The target is a PqqD family protein from an unclassified Paenibacillus.

Target sequence: MKNKINKHLIVYEEDEEIILLNLVDNKFFALDFISSIFWKQINLEKENKEIVDYISKQFEVTKEQVQKDLEIFLRDLKKSGVIITE

Starting nanobody, numbered sequentially along the chain: QVQLVESGGGLVQAGDSLRLACAASGITDSISNMGWFRQAPGKEREYIARIISLLGGTYYADSVKGRYTISRDNAKNTAYLQMNSLKPEDTANYYCAAADDVFRRVGESQYDYWGQGTQVTVSS

Modelled complex:
Amino acid sequence: MKNKINKHLIVYEEDEEIILLNLVDNKFFALDFISSIFWKQINLEKENKEIVDYISKQFEVTKEQVQKDLEIFLRDLKKSGVIITE
Amino acid sequence: QVQLVESGGGLVQAGDSLRLACAASGITDSISNMGWFRQAPGKEREYIARIISLLGGTYYADSVKGRYTISRDNAKNTAYLQMNSLKPEDTANYYCAAADDVFRRVGESQYDYWGQGTQVTVSS
């Protein structure tokens, strides 16, 4: 399953943090270091399984923990309008 | 609704350690972000620490970095603040706060839920 990024976002990155600005409703969201890593993987248009595999290896955590965390992050991104899933 | 209840405050001496707990109850399965603030007498409320659900990512204010550790037990929906090497200037009312998403929070107006606070007093 692929996640579709809202094309009306401005993305600003500084010092391992990311700011997302939605141009349609002028809301912004800040991502800290960990959230930014998840965001960057999503922004590479990977399948969720590939994202889980990468983060699991990168941080030496179980795939089950990463899958749960990714689902939470995607839920929050969808709720905010940052991503769209069909 | 979510309710937050802080506990673990008290009177201690400089150099001591203390552990605060913040228990969340109600509809808590959406809580992705829990943080701690403190307010000393006559001062503005200070944002001191937070933890998010994503791999337990944390933030600490410079004033407590290296001395305080935030952690979370997701099964109990409880955040903990371990406070070591306490100083008289750490004397404050400590507040727990929570939010429904993992986005970075700065300042108190960006949190959805608040506890009533627990007093920590550090004597010299």
């Amino acid at each position: 399953m692929k996640n579709k990024i809202n094309k009306h976002l401005i993305v600003y990155e500084e010092d391992e943090e990311i700011i997302l600005l939605n141009l349609v409703d002028n809301k912004f969201f800040a991502l800290d270091f960990i959230s930014s890593i998840f965001w960057k993987q999503i922004n590479l248009e990977k399948e969720n399984k590939e994202i889980v595999d990468y983060i699991s290896k990168q941080f030496e955590v179980t795939k089950e923990q990463v899958q749960k965390d990714l689902e939470i992050f995607l839920r929050d991104l969808k709720k905010s309008g940052v991503i769209i899933t069909e | 609704q979510v309710q937050l209840v802080e506990s673990g405050g008290g009177l201690v001496q400089a150099g001591d350690s203390l552990r605060l707990a913040c228990a969340a109850s109600g509809i808590t399965d959406s809580i992705s972000n829990m943080g701690w603030f403190r307010q000393a007498p006559g001062k503005e409320r200070e944002y001191i620490a937070r933890i998010i659900s994503l791999l337990g990512g944390t933030y600490y204010a410079d004033s407590v970095k290296g001395r305080y550790t935030i952690s979370r037990d997701n099964a109990k929906n409880t955040a903990y603040l371990q406070m070591n090497s306490l100083k008289p200037e750490d004397t404050a009312n400590y507040y727990c706060a929570a939010a429904d998403d993992v986005f970075r929070r700065v300042g108190e107006s960006q949190y959805d839920y608040w506890g009533q606070g627990t007093q920590v007093t550090v004597s010299s």

All structures and binding effects described here are model predictions, and experiments might show otherwise.

The first candidate changes the nanobody's leucine 54 to glutamine and phenylalanine 103 to lysine, and is a far poorer predicted binder. Originally, Leu54 in CDR2 rests against target Ser35, Phe38 and Phe73, and Phe103 in CDR3 against target Phe29, Leu31, Leu77 and Ser80. The candidate cannot be placed reliably, plausibly because polar side chains suit these largely hydrophobic patches badly.

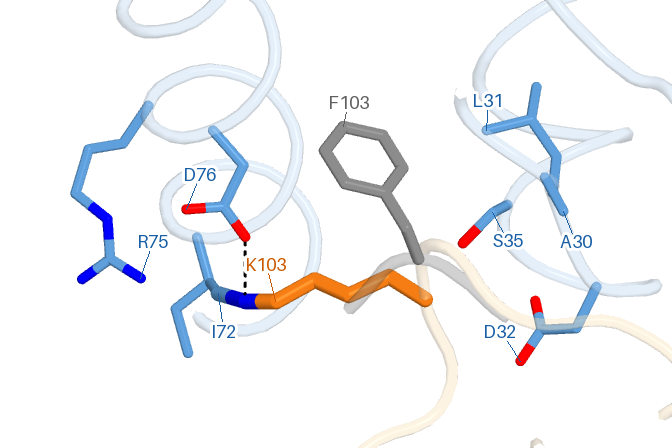
Phenylalanine 103 to lysine near target Leu31, Asp32 and Asp76, with the old side chain gray, the new one orange and target residues blue. Only one of the repeated predictions is pictured each time, with dashes for its possible hydrogen bonds; the text counts only contacts that most of the models share.

Changing serine 30 to aspartate and valine 102 to alanine is computed to be unfavorable. Binder Ser30 has no persistent target contact, whereas Val102 touches target Phe73 and hydrogen-bonds to Asp76 through its backbone. Alanine may cover Phe73 less well, but the modelled complex is too uncertain to tell.

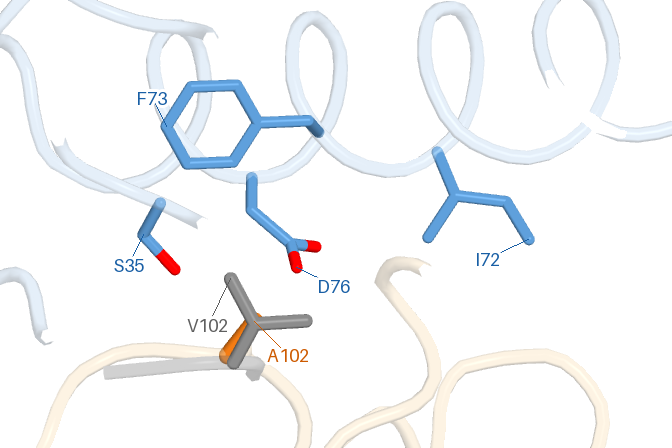
Valine 102 to alanine beside target Ile72, Phe73 and Asp76.

With serine 32 changed to asparagine and leucine 54 to arginine, the nanobody is a much poorer predicted binder. Its Ser32, in CDR1, only grazes target Ile72 and Asp76. No dependable binding geometry emerges, and a charge replacing leucine against the target's phenylalanines is a plausible cause.

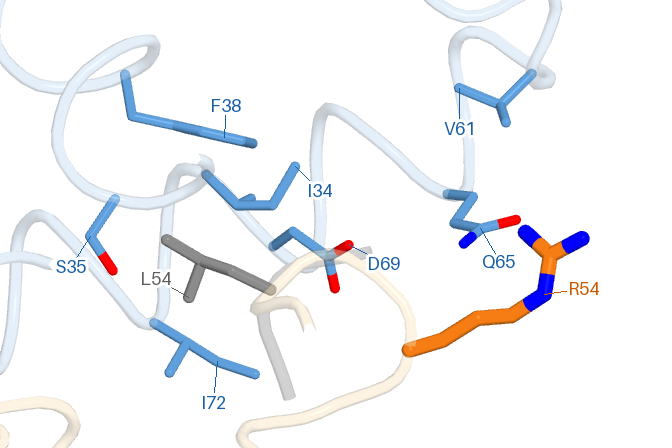
Leucine 54 to arginine, overlaid on the earlier design's pose, near target Ser35, Phe38 and Asp69.

Changing arginine 104 to serine is computed to be favorable. This CDR3 position gives up a salt bridge with target Glu17, keeps its packing and backbone-to-backbone hydrogen bond with Ala30, and gains a hydrogen bond to Asp32. Binder Tyr59 and Val102 also gain packing against target Asp32 and Asp76, respectively, so the smaller residue may let the nanobody settle closer. This becomes the best design so far.

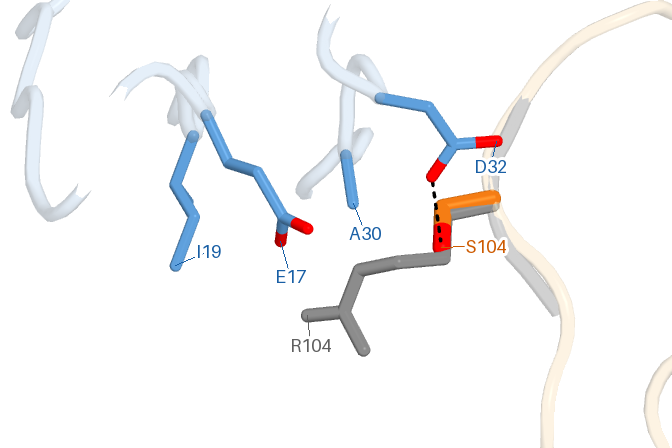
Arginine 104 to serine among target Glu17, Ala30 and Asp32.

The next candidate changes serine 104 back to arginine and valine 106 to threonine, and is a poorer predicted binder than the best design so far. The salt bridge to target Glu17 returns, but the contacts gained with serine disappear. Neither residue at 106 engages the target steadily, so the reversal at 104 is the likelier cause.

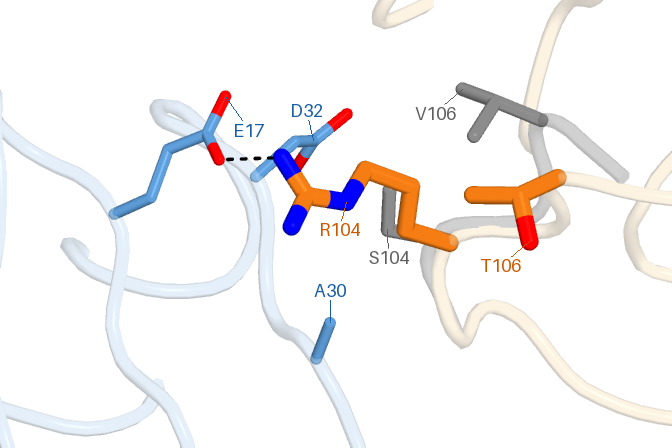
Serine 104 to arginine and valine 106 to threonine, with target Glu17, Ala30 and Asp32.

Together, arginine 50 to tryptophan and leucine 55 to valine are computed to be strongly unfavorable. In CDR2, Arg50 forms a salt bridge with target Asp32, while Leu55 lies against target Ile34, Phe38 and Phe59 and makes a backbone hydrogen bond to Asp69. The candidate has no reliable placement, which could reflect the lost charge, the shorter hydrophobic side chain or both.

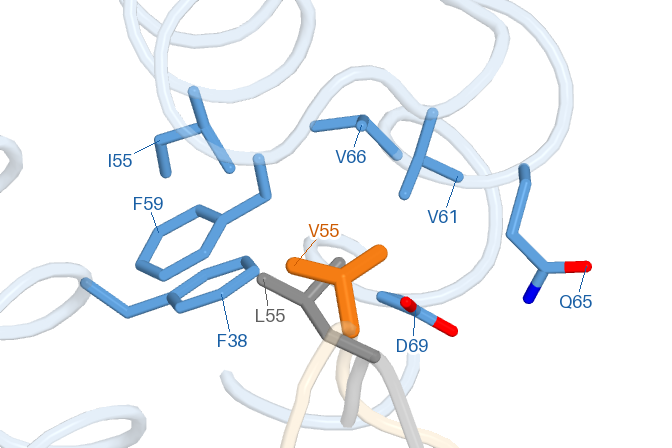
Leucine 55 to valine near target Phe38, Ile55, Phe59 and Asp69.

Changing both isoleucine 52 and valine 102 to tyrosine gives a far poorer predicted binder. Binder Ile52 skims target Asp32, Ile34 and Ser35, and Val102 sits against target Phe73 and Asp76. The large rings may not fit, though the predicted arrangement is too doubtful to locate a clash.

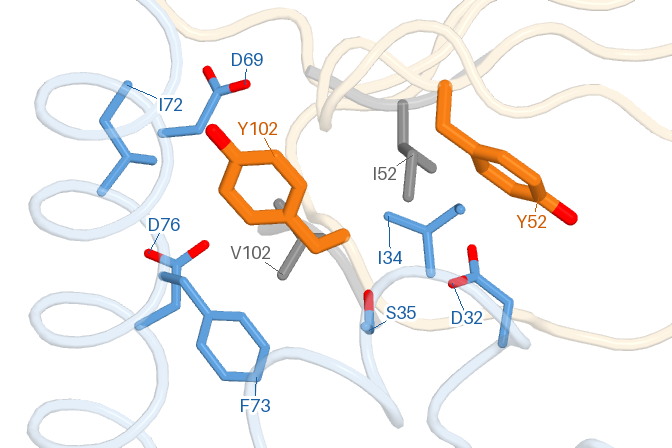
Isoleucine 52 and valine 102 to tyrosine, with target Asp32, Ser35, Phe73 and Asp76.

The combination of aspartate 100 to threonine and valine 106 to threonine is computed to be favorable, and both changes are kept. In CDR3, Asp100 brushes target Arg75, Asp76 and Lys79, and Thr100 brushes only the latter two. Position 106 still has no steady partner, and binder Val102 loses its packing against Asp76. The contacts do not explain the gain.

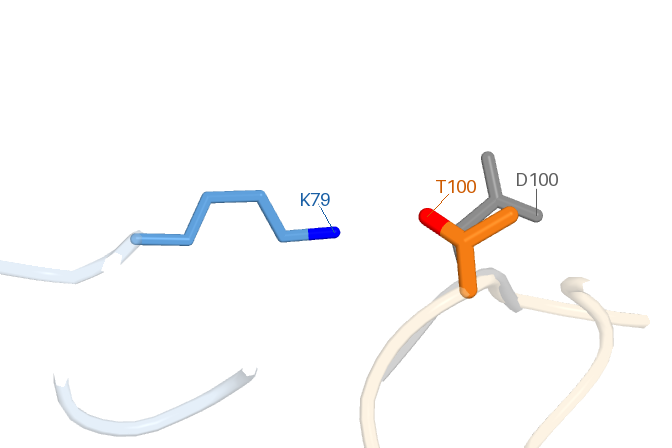
Aspartate 100 to threonine near target Lys79.

Changing tyrosine 59 to lysine is computed to be highly unfavorable. This CDR2 tyrosine lies against target Asp32 and hydrogen-bonds to the backbone of Ile34. Lysine instead forms a salt bridge with target Glu17, and binder Ser104 loses its hydrogen bond to Asp32. As at position 104, pairing with Glu17 appears to be worth less than the contacts around Asp32.

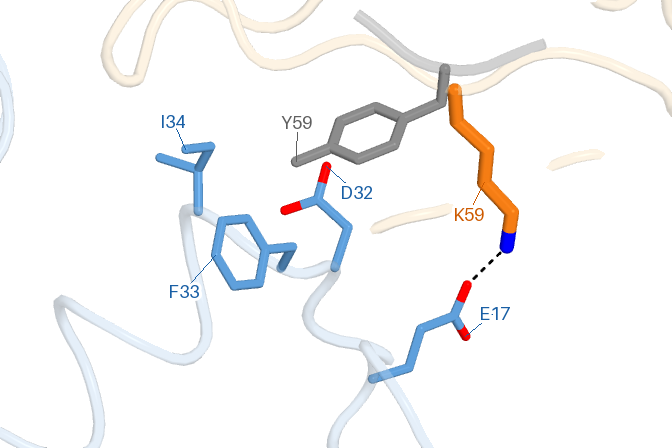
Tyrosine 59 to lysine among target Glu17, Asp32 and Ile34.

A candidate changing arginine 50 to serine and glycine 57 to proline is a much poorer predicted binder. Serine cannot keep the salt bridge to target Asp32, and proline restricts the CDR2 backbone where glycine lightly touches target Ile34. Either could explain why the model finds no convincing complex.

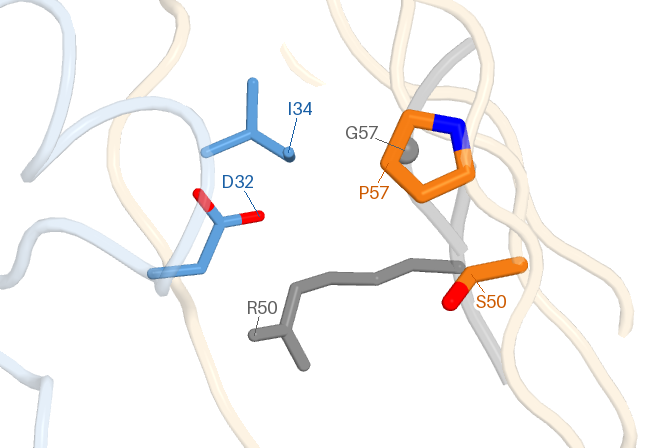
Arginine 50 to serine and glycine 57 to proline, with target Asp32 and Ile34.

Changing serine 32 to glutamate and tyrosine 111 to tryptophan yields a better predicted binder, which becomes the best design so far. Where serine hardly reaches the helix, binder Glu32 lies along target Ile72 and Arg75 and forms a salt bridge with Arg75. Position 111 has no lasting target contact before or after. Glutamate's reach and charge are the likelier explanation, although the changes are not tested separately.

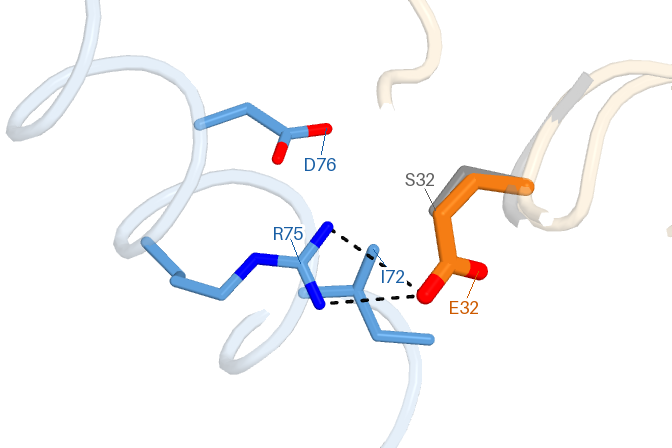
Serine 32 to glutamate beside target Ile72, Arg75 and Asp76.

On its own, phenylalanine 103 to leucine is computed to be strongly unfavorable. The ring at this stage spans target Phe29, Leu31, Asp76, Leu77 and Ser80, whereas leucine retains only Phe29. Binder Tyr59 also loses its contacts with target Asp32 and Ile34, and small gains at Val102 and Ser104 do not compensate. This site seems to need the ring's size and shape as well as its hydrophobicity.

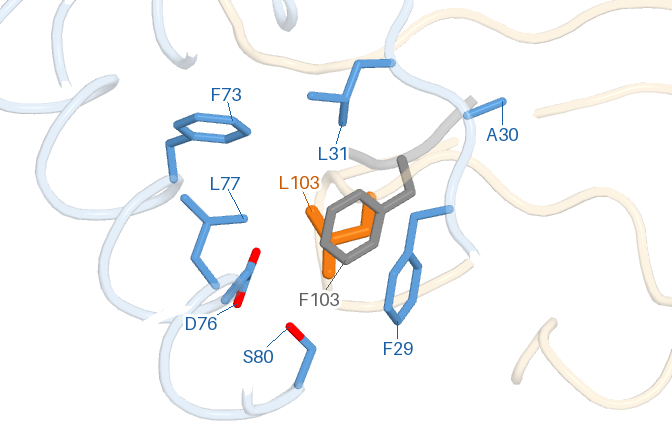
Phenylalanine 103 to leucine among target Phe29, Leu31, Leu77 and Ser80.

Changing leucine 54 to asparagine makes a poorer predicted binder. Asparagine hydrogen-bonds to target Ser35 and still touches Phe38, but no longer reaches Phe73. Binder Val102 regains packing against target Asp76, while Tyr59 again loses its contacts. The new hydrogen bond apparently cannot replace nonpolar packing, which fits the candidates carrying glutamine or arginine here.

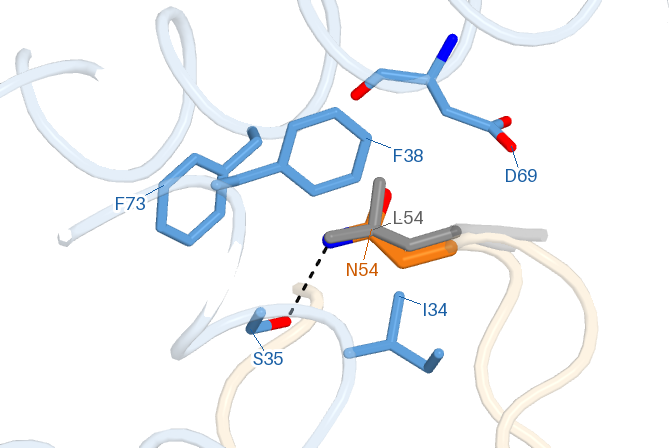
Leucine 54 to asparagine near target Ser35, Phe38 and Phe73.

Threonine 100 to asparagine, combined with aspartate 101 to glutamate, is computed to be very unfavorable. Position 100 remains peripheral, and Glu101 keeps aspartate's contact with target Asp76 while adding a salt bridge to Lys79. However, binder Tyr59 loses its hold on target Asp32 and Ile34, suggesting that the new ion pair comes with a shift elsewhere in the interface.

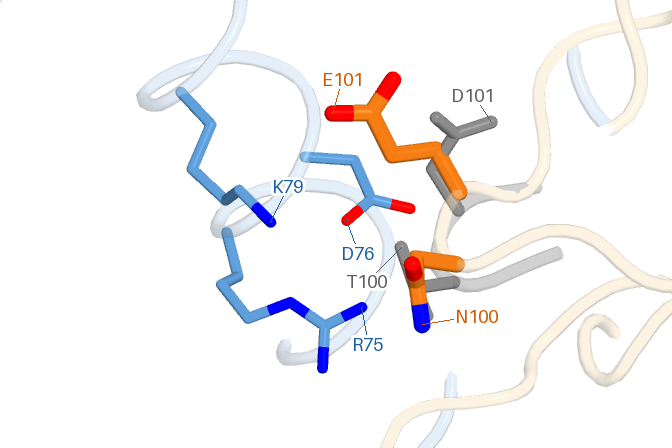
Threonine 100 to asparagine and aspartate 101 to glutamate, with target Arg75, Asp76 and Lys79.

The nanobody is a far poorer predicted binder with phenylalanine 103 changed to methionine and serine 104 to histidine. Methionine touches target Phe29 and Asp76 but misses Leu31, Leu77 and Ser80. Histidine preserves the contacts with target Ala30 but not the hydrogen bond to Asp32, and the binder's Tyr59 contacts are lost too. Both changes may contribute.

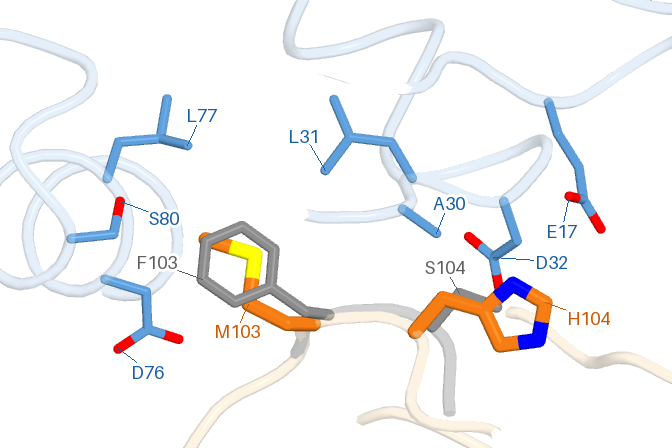
Phenylalanine 103 to methionine and serine 104 to histidine, with target Ala30, Leu31, Asp32 and Leu77.

Changing isoleucine 52 to threonine and glycine 57 to alanine is computed to be favorable, and both are carried forward. Thr52 only grazes target Asp32, dropping isoleucine's faint contact with Ser35. The methyl group of Ala57 turns a glancing contact with target Ile34 into packing, and binder Ser104 gains packing against Asp32. A snugger fit may explain the result, but neither change can be credited alone.

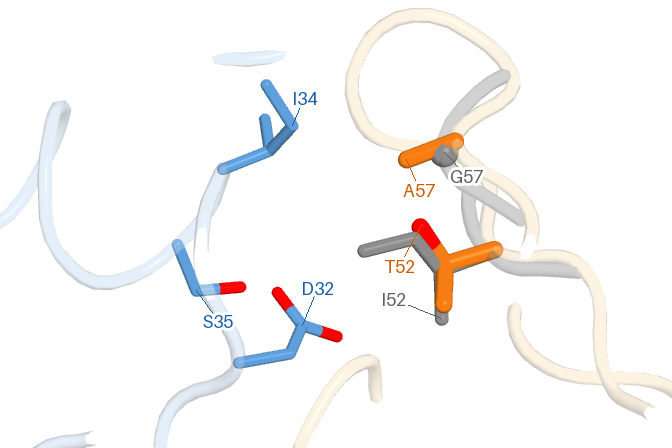
Isoleucine 52 to threonine and glycine 57 to alanine beside target Asp32, Ile34 and Ser35.

A candidate with leucine 55 changed to phenylalanine and phenylalanine 103 to isoleucine is a much poorer predicted binder. Binder Phe55 keeps leucine's contacts, which now include target Ile55, and adds packing against Val66 and Asp69. Ile103, however, retains only target Phe29 and Asp76, and binder Ser104 loses its packing against Asp32. The loss at 103 resembles that seen with leucine and probably dominates, leaving the value of the ring at 55 unresolved.

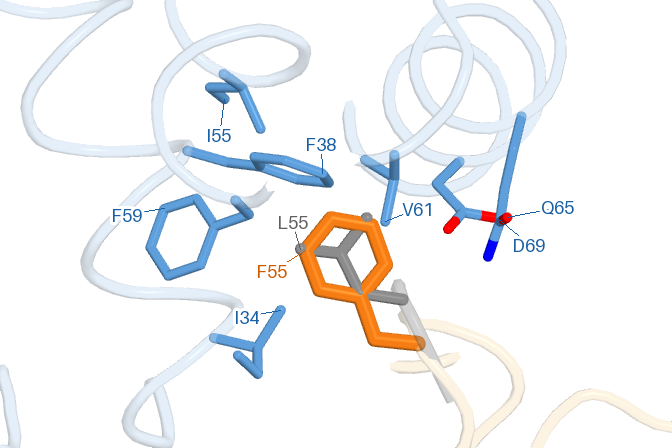
Leucine 55 to phenylalanine among target Ile34, Phe38, Ile55, Phe59 and Asp69.

Changing arginine 50 to proline and tyrosine 59 to tryptophan is computed to be strongly unfavorable. Both original residues engage target Asp32, Arg50 through a salt bridge and Tyr59 now through a hydrogen bond as well as packing. The changes remove the charge and the hydroxyl together, a plausible reason why no trustworthy complex is predicted.

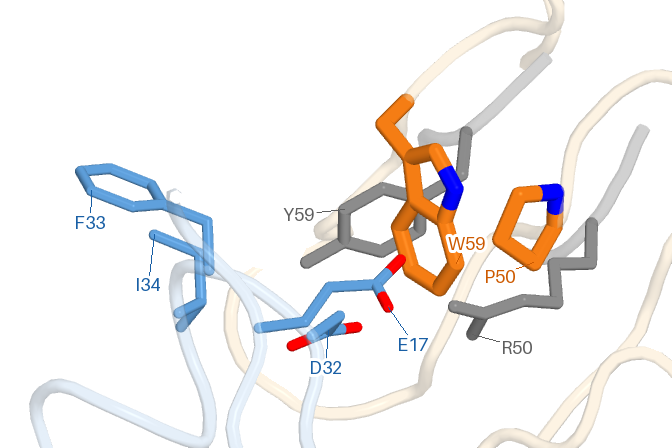
Arginine 50 to proline and tyrosine 59 to tryptophan, with target Glu17, Asp32 and Ile34.

The best design overall carries Glu32, Thr52, Ala57, Thr100, Ser104, Thr106 and Trp111. It is a far better predicted binder than the starting nanobody, and its interface is modelled with confidence.

Final sequence: QVQLVESGGGLVQAGDSLRLACAASGITDSIENMGWFRQAPGKEREYIARITSLLGATYYADSVKGRYTISRDNAKNTAYLQMNSLKPEDTANYYCAAATDVFSRTGESQWDYWGQGTQVTVSS

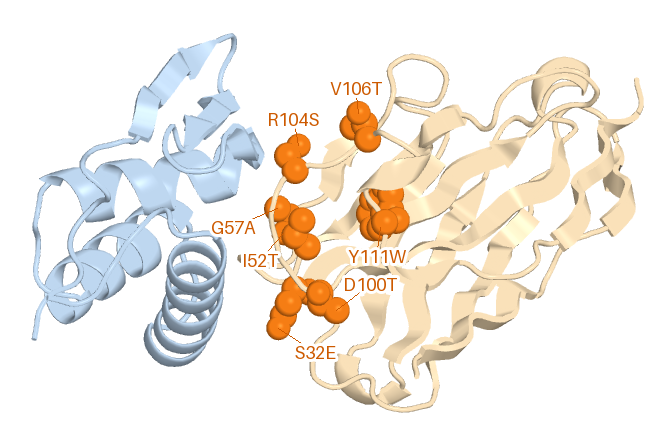
The final complex, with the target pale blue, the nanobody pale orange and side chains that differ from the start as orange spheres.

The predictions favor a binder that fills two largely hydrophobic sites. One takes the aromatic ring of binder Phe103 among target Phe29, Leu31, Leu77 and Ser80. The other takes binder Leu54 and Leu55 across target Ile34, Phe38, Ile55, Phe59 and Phe73, flanked by the small nonpolar Ala57 and Val102. Around target Asp32, they favor a positive Arg50, a hydrogen-bonding Tyr59 and a small Ser104. Backbone hydrogen bonds from binder positions 55, 102 and 104 to target Asp69, Asp76 and Ala30 complete the core, and the best design also pairs its acidic Glu32 with target Arg75.

The predictions disfavor nonaromatic replacements at 103 and polar residues at 54, and every candidate lacking Arg50 or Val102 fares worse, though always with a second change. Salt bridges to target Glu17 or Lys79 are not expected to help when they come at the cost of contacts around Asp32.